The target is a bacterial Nudix hydrolase domain-containing protein.

Target sequence: MPSNPELQSAAENVTIVDENNHVLGAVPRRQMREEKLCHRATYVFVFNSKGQLYVQERTLSKDIYPGYFEPVTGGVVAEGESYDVAAVRELAEELGIENTPLEPLFHFYFHNEDCKVWGRVYCCQYDGELTLQEEEVAGVILESPEEVLSNRFSRRYTPDSLIALERLMHFYAGN

Starting minibinder sequence: LSKAFKDKIAFKLILSELNKVAKEQEKKGMSASLAKKIDDLQAALKDGIENGSGSPADLFSAYQAIVREAEQ

Predicted starting complex, target first:
Amino acid sequence: MPSNPELQSAAENVTIVDENNHVLGAVPRRQMREEKLCHRATYVFVFNSKGQLYVQERTLSKDIYPGYFEPVTGGVVAEGESYDVAAVRELAEELGIENTPLEPLFHFYFHNEDCKVWGRVYCCQYDGELTLQEEEVAGVILESPEEVLSNRFSRRYTPDSLIALERLMHFYAGN
Amino acid sequence: LSKAFKDKIAFKLILSELNKVAKEQEKKGMSASLAKKIDDLQAALKDGIENGSGSPADLFSAYQAIVREAEQ
């Protein structure tokens, strides 16, 4: 089934958890979306040396939030995969970023009528070239974190990533 | 990421949020006391961004106090 990436992605097994982030098992991604099951995802804030984030535009073929922007790179944690492994994998797949240390920051729970997710948030610094995965990433723009927050009503950002960014402000202010 | 880098991000985010509160309060008419607190915090945040002075935790607490006062 490699001729349609969305159908292949929808069949892949993803980790399902309870409300306390304990693993319950795994199901096809399509089932997770249809039943709105709680899953795990990674959220990596990728900064350049100027303090800007690589903000990606999701392709219109994405199964949730198609065409939205997000100030993070990451994705759903696959069956048998740890958060750390998933975060490294998603950076390599979506932006072509490799060999870049990730700093884990915090976990958070996000839910709305469309999804439930236990996220793990990371940051890293990267100033190199990007290789965008055409199936997942329609484009990338550079925005500072404060520009993202200022633009939240004029540009559609994924709501979970905005929550992660608001949490980041509290996290850095608490240090 | 260095502490200095993280602090600068925090200062910029706090300043952005404070500027939104200031704009809302100007529309409503604010007391001279609240106006001074906002002006002083804006200056401290700008100094933190430019020179690395101050503590993000202290300035965030000051921001939260301003928000609470504005909501009275």

Binding was never measured, and every structure and effect described here is a computational prediction.

The first variant carries Ala57→Ser in helix 3 of the binder, where the alanine forms a backbone-to-backbone hydrogen bond with target Ala173. The mutation is expected to leave affinity essentially unchanged. Serine keeps the same bond, which probably explains the tolerance, since the bond does not involve the side chain. The starting design remains the reference, the best design so far.

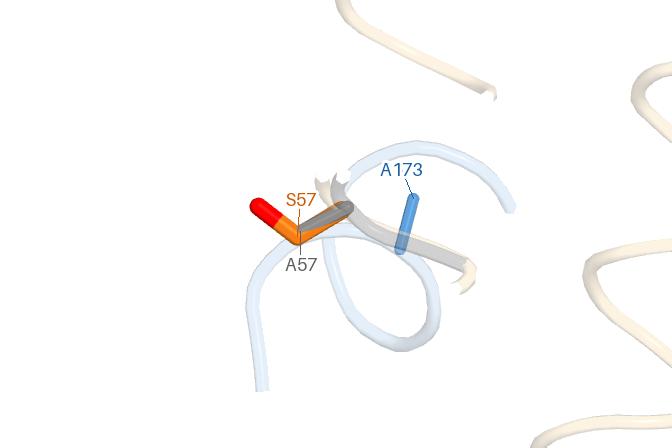
Ala57→Ser beside target Ala173, with the old side chain in gray, the new one in orange and target residues in blue. Each close-up shows one of several predicted models, with close polar atoms joined by dashes; the discussion ignores those that don't recur across predictions.

Lys6→Leu alters a residue in binder helix 1 that forms a salt bridge with target Glu103 and rests against target Tyr172. This variant is predicted to bind far worse and is discarded. Leucine still reaches Tyr172 but has no charge to offer Glu103, and binder Leu1, Leu13 and Pro56 lose contact with target Phe47, Glu146 and Ala173, respectively. The salt bridge may therefore help seat the whole binder.

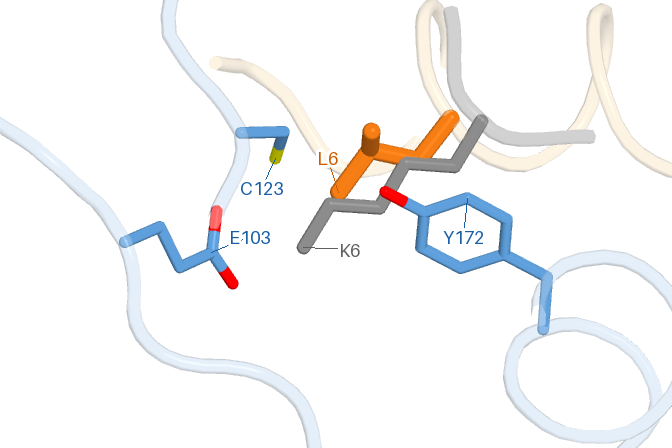
Lys6→Leu with target Glu103, Cys123 and Tyr172.

Further along helix 1, Ser16→Asp replaces a serine that is hydrogen-bonded to target Ser150. The mutation is expected to reduce affinity, so the reference stands. Aspartate retains the hydrogen bond, and binder Phe5 gains a contact with target Ser49. However, the new carboxylate lies against target Glu146, where the proximity of like charges is a plausible cost.

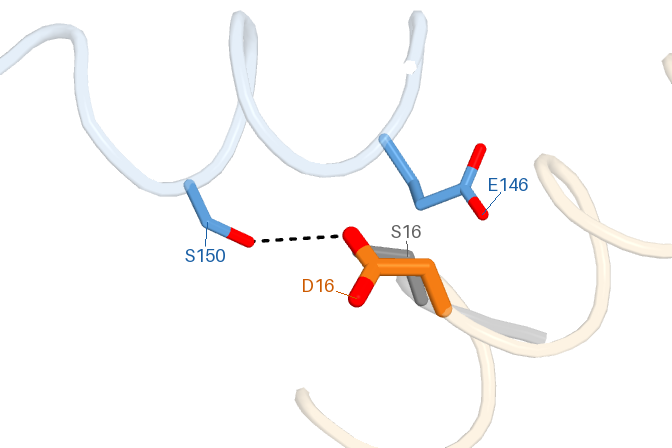
Ser16→Asp with target Glu146 and Ser150.

Lys12→Phe and Pro56→Gln are tested together. In the reference, the lysine in helix 1 lies against target Glu146 and the proline in helix 3 against target Ala173. The pair comes out behind in the prediction and is dropped. Phenylalanine spreads over target Gly51, Ser144, Pro145 and Glu146, while glutamine stays on Ala173. The binder also shifts, with Leu1 leaving target Phe47 and Gln125, and Ala10 moving from target Tyr172 to Ala173. The added aromatic surface may not repay this displacement, although the effects of the two mutations cannot be separated.

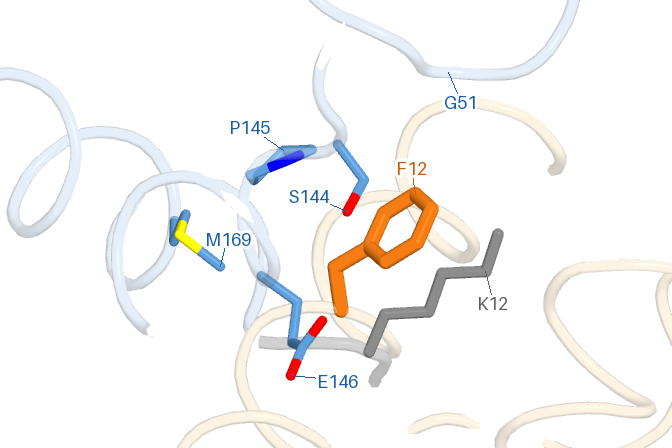
Lys12→Phe with target Gly51, Ser144, Pro145, Glu146 and Met169.

Binder Glu17, in helix 1, pairs its charge with target Arg152 and packs against target Met169. Shortening it by Glu17→Asp is predicted to impair binding, and glutamate is retained. Aspartate loses the salt bridge and only grazes target Leu149 and Met169. The charge is the same, so the likely problem is reach.

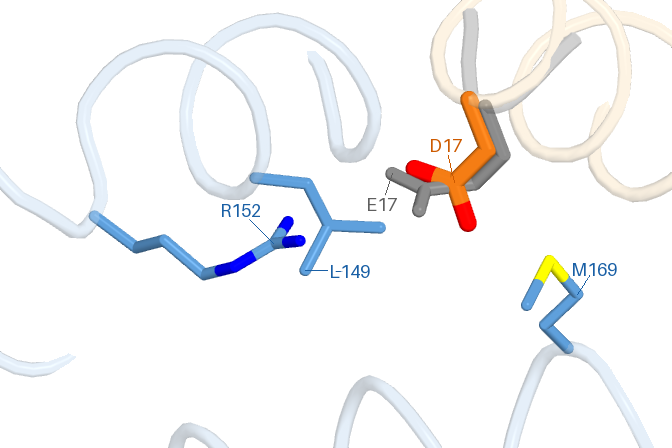
Glu17→Asp with target Leu149, Arg152 and Met169.

Another variant combines Lys6→Val with Ile9→Gln. Binder Lys6 engages target Glu103 and Tyr172, and Ile9, one helical turn away, sits against target Phe47 and Tyr172. The combination is expected to hurt greatly and is not kept. The binder can no longer be placed with confidence, so no new contacts can be assigned. Removing the lysine's charge and putting a polar amide against aromatic rings could each contribute.

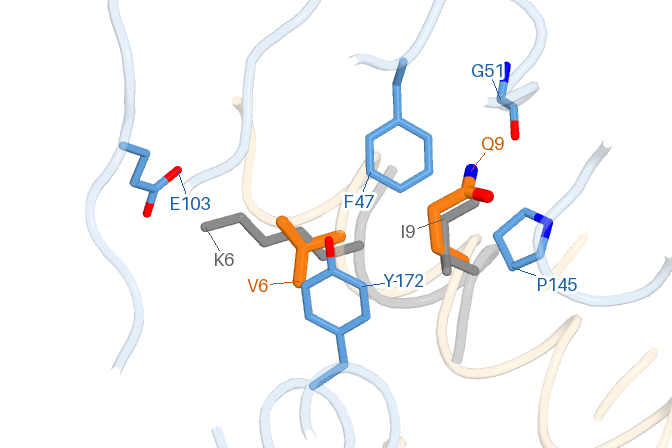
Lys6→Val and Ile9→Gln with target Phe47, Gly51, Glu103, Pro145 and Tyr172.

Ser16→Ala removes the binder hydroxyl that bonds to target Ser150. This mutation is expected to enhance affinity, and the variant becomes the reference. Alanine nestles against target Glu146, which loses contact with binder Leu13 but gains a salt bridge from binder Lys12. Binder Glu17 also picks up target Leu149. The hydrogen bond appears dispensable, and a small residue that favors helix formation may let this stretch settle more comfortably on the target.

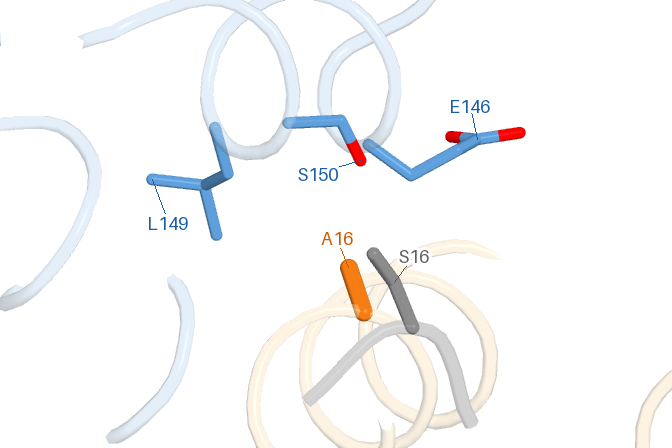
Ser16→Ala with target Glu146, Leu149 and Ser150.

On this background, Pro56→Asn replaces the helix 3 proline that touches target Ala173. The variant falls far behind in the prediction, and proline stays. Asparagine maintains that contact and adds a hydrogen bond to the backbone of target Tyr172, but the backbone bond between binder Ala57 and Ala173 disappears. The rigid proline ring may hold the neighboring backbone in the geometry that this bond needs.

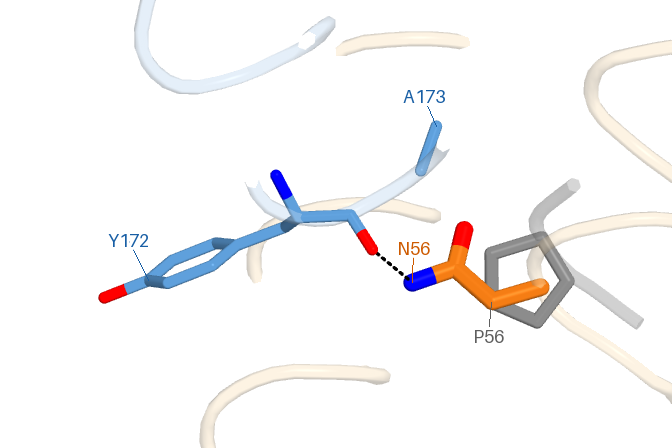
Pro56→Asn with target Tyr172 and Ala173.

At the binder's N-terminus, Leu1→Met changes a loop residue that lies on target Phe47, Cys123 and Gln125. Predicted binding is about the same, and the reference is unchanged. Methionine keeps Phe47 and Cys123 but gives up Gln125, suggesting that this end of the chain does not depend on a precise fit.

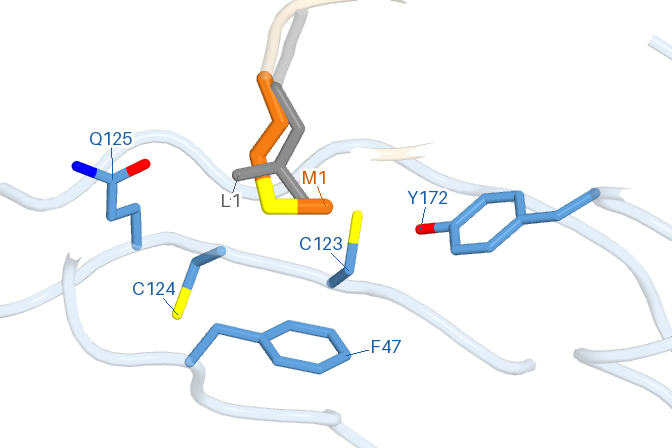
Leu1→Met with target Phe47, Cys123, Cys124, Gln125 and Tyr172.

Phe60→Met exchanges an aromatic residue in helix 3 that, in the reference, contacts target Met169, His170, Ala173 and Asn175. The variant is predicted to bind better and takes over as the reference, carrying Ala16 with it. Methionine preserves these contacts except the one with Asn175. Nothing gained explains the improvement, although a flexible nonpolar chain may conform to the end of this target helix more easily than a rigid ring.

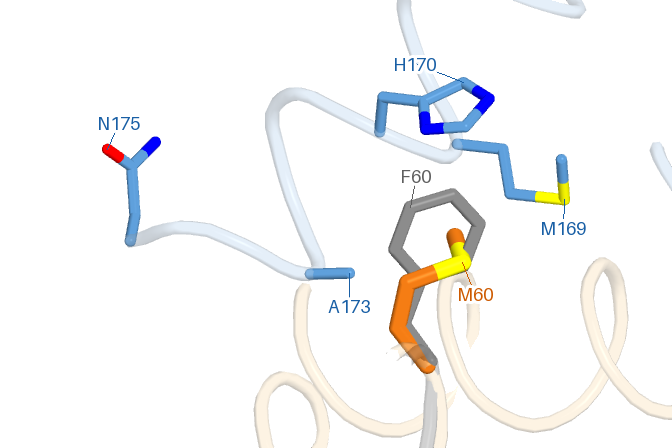
Phe60→Met with target Met169, His170, Ala173 and Asn175.

Ala16→Arg places a long, positively charged side chain where the binder's alanine meets target Glu146. The mutation is expected to hurt and is not adopted. Arginine touches Glu146 without forming a salt bridge and restores a hydrogen bond to target Ser150. Binder Leu13 trades target Leu165 for Glu146, and binder Lys20 loses its packing against target Arg152. Serine, aspartate and arginine all bond to Ser150, yet all trail alanine in the predictions, so a small nonpolar side chain seems to matter more than that bond.

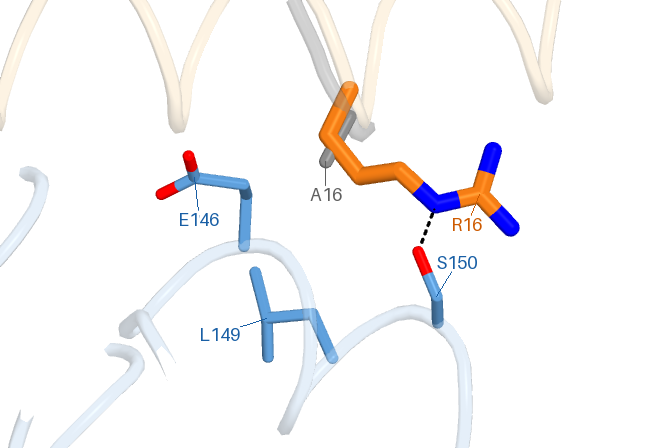
Ala16→Arg with target Glu146, Leu149 and Ser150.

Lys12→Arg and Leu13→Ile change adjacent residues in helix 1. Binder Lys12 is salt-bridged to target Glu146, and Leu13 occupies a hydrophobic patch formed by target Pro145, Leu149, Leu165 and Met169. Together the mutations are predicted to impair binding severely, and neither is carried forward. Arginine stays against Glu146 without the salt bridge, and isoleucine no longer reaches Leu165. Binder Leu1, Glu17 and Lys20 also lose packing against target Phe47, Leu149 and Arg152, respectively. Isoleucine branches closer to the backbone and may fill the patch poorly, but the lost charge pair could be responsible as well.

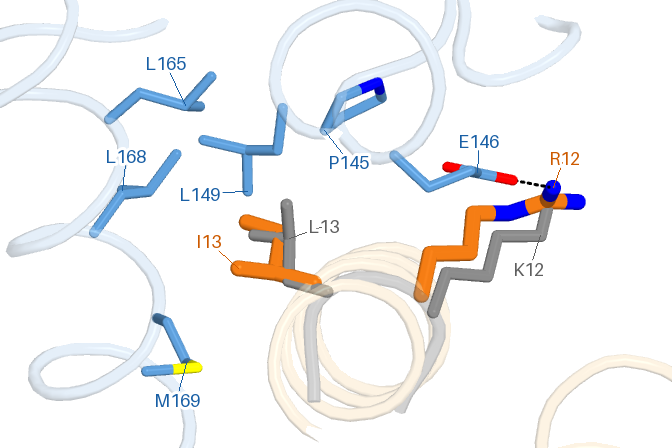
Lys12→Arg and Leu13→Ile with target Pro145, Glu146, Leu149, Leu165, Leu168 and Met169.

Ala10→Lys is paired with Leu13→Tyr, enlarging both the binder alanine that faces target Tyr172 and Ala173 and the leucine in the hydrophobic patch. A large loss of affinity is expected, and the reference holds. The prediction yields no reliable arrangement of the complex. Either bulky side chain might keep helix 1 from lying close to the target, and this variant does not distinguish between them.

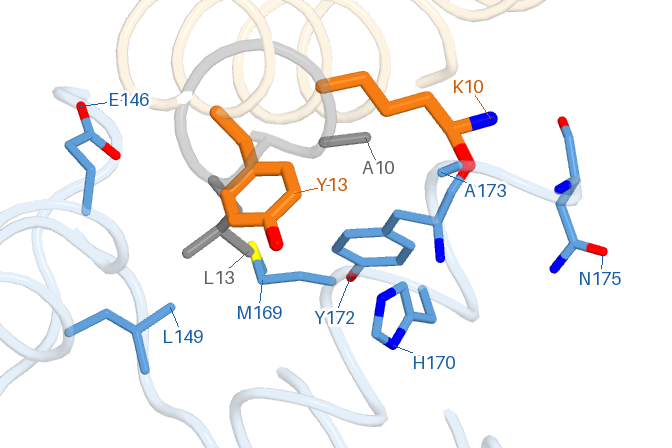
Ala10→Lys and Leu13→Tyr with target Glu146, Leu149, Met169, His170, Tyr172 and Ala173.

Leu13→Asp alone changes the binder residue that sits among target Pro145, Leu149, Leu165 and Met169. This variant is predicted to bind much worse and is set aside. Its position on the target is again uncertain. A short, charged side chain would probably leave the patch unfilled and pay a penalty for being shielded from water. Because the mutation is made by itself, it gives the clearest evidence that Leu13 matters.

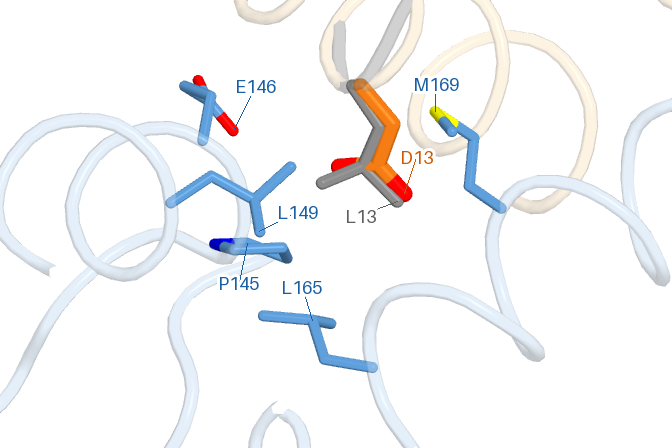
Leu13→Asp, laid onto the earlier design's pose, with target Pro145, Glu146, Leu149, Leu165 and Met169.

Leu1→Gln and Lys20→Arg act at opposite ends of the helix 1 contact surface. Binder Leu1 rests on target Phe47, Cys123 and Gln125, while Lys20 lies against target Phe153 and the like-charged Arg152. The pair is expected to help, and the variant becomes the reference. Glutamine only brushes target Glu103, Cys123, Cys124 and Gln125, and arginine loses the lysine's packing while remaining near Arg152. These contacts do not account for the gain, and neither mutation can be credited alone.

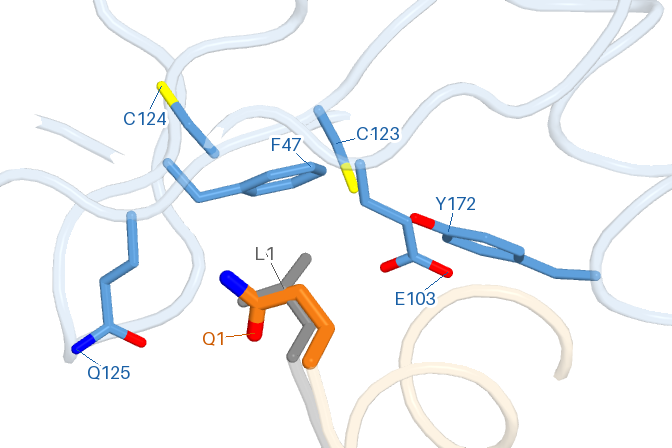
Leu1→Gln with target Phe47, Glu103, Cys123, Cys124, Gln125 and Tyr172.

The best design overall carries Leu1→Gln, Ser16→Ala, Lys20→Arg and Phe60→Met. It is predicted to bind far better than the starting design, with a confidently modelled interface.

Final sequence: QSKAFKDKIAFKLILAELNRVAKEQEKKGMSASLAKKIDDLQAALKDGIENGSGSPADLMSAYQAIVREAEQ

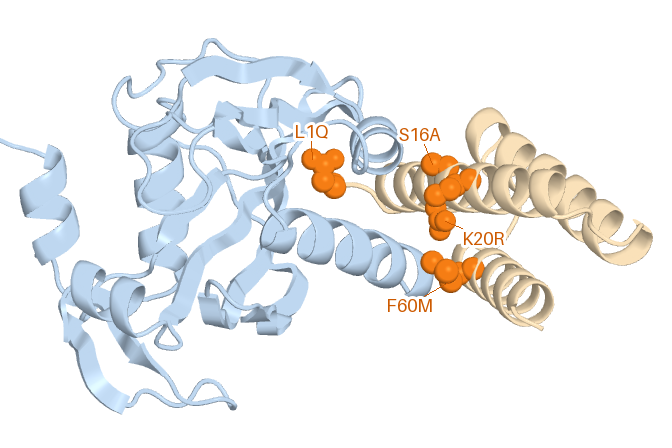
The final complex, with the target in pale blue, the binder in pale orange and the side chains that differ from the start as orange spheres.

For this target, the predictions favor a helix with a nonpolar face flanked by charge pairs. Binder Leu13 fills the patch of target Pro145, Leu149, Leu165 and Met169, and every variant that replaces it falls far behind. Binder Phe5, Ile9 and Ala10 extend that face across target Phe47, Tyr172 and Ala173, although none is tested alone. On either side, the binder is best served by a positive Lys6 for target Glu103 and by Glu17, long enough to reach target Arg152. Position 16 favors a small alanine against target Glu146, next to binder Lys12. In helix 3, the preferred arrangement is proline at 56, a backbone bond from position 57 (alanine or serine) to target Ala173, and methionine at 60 against target Met169, His170 and Ala173. Binder position 1 appears permissive.

The predictions argue against an acidic residue in the hydrophobic patch, loss of the salt bridge at binder position 6 or 17, and charged residues at position 16. They also discourage adding a hydrogen bond at the expense of an existing fit, as seen at positions 16 and 56.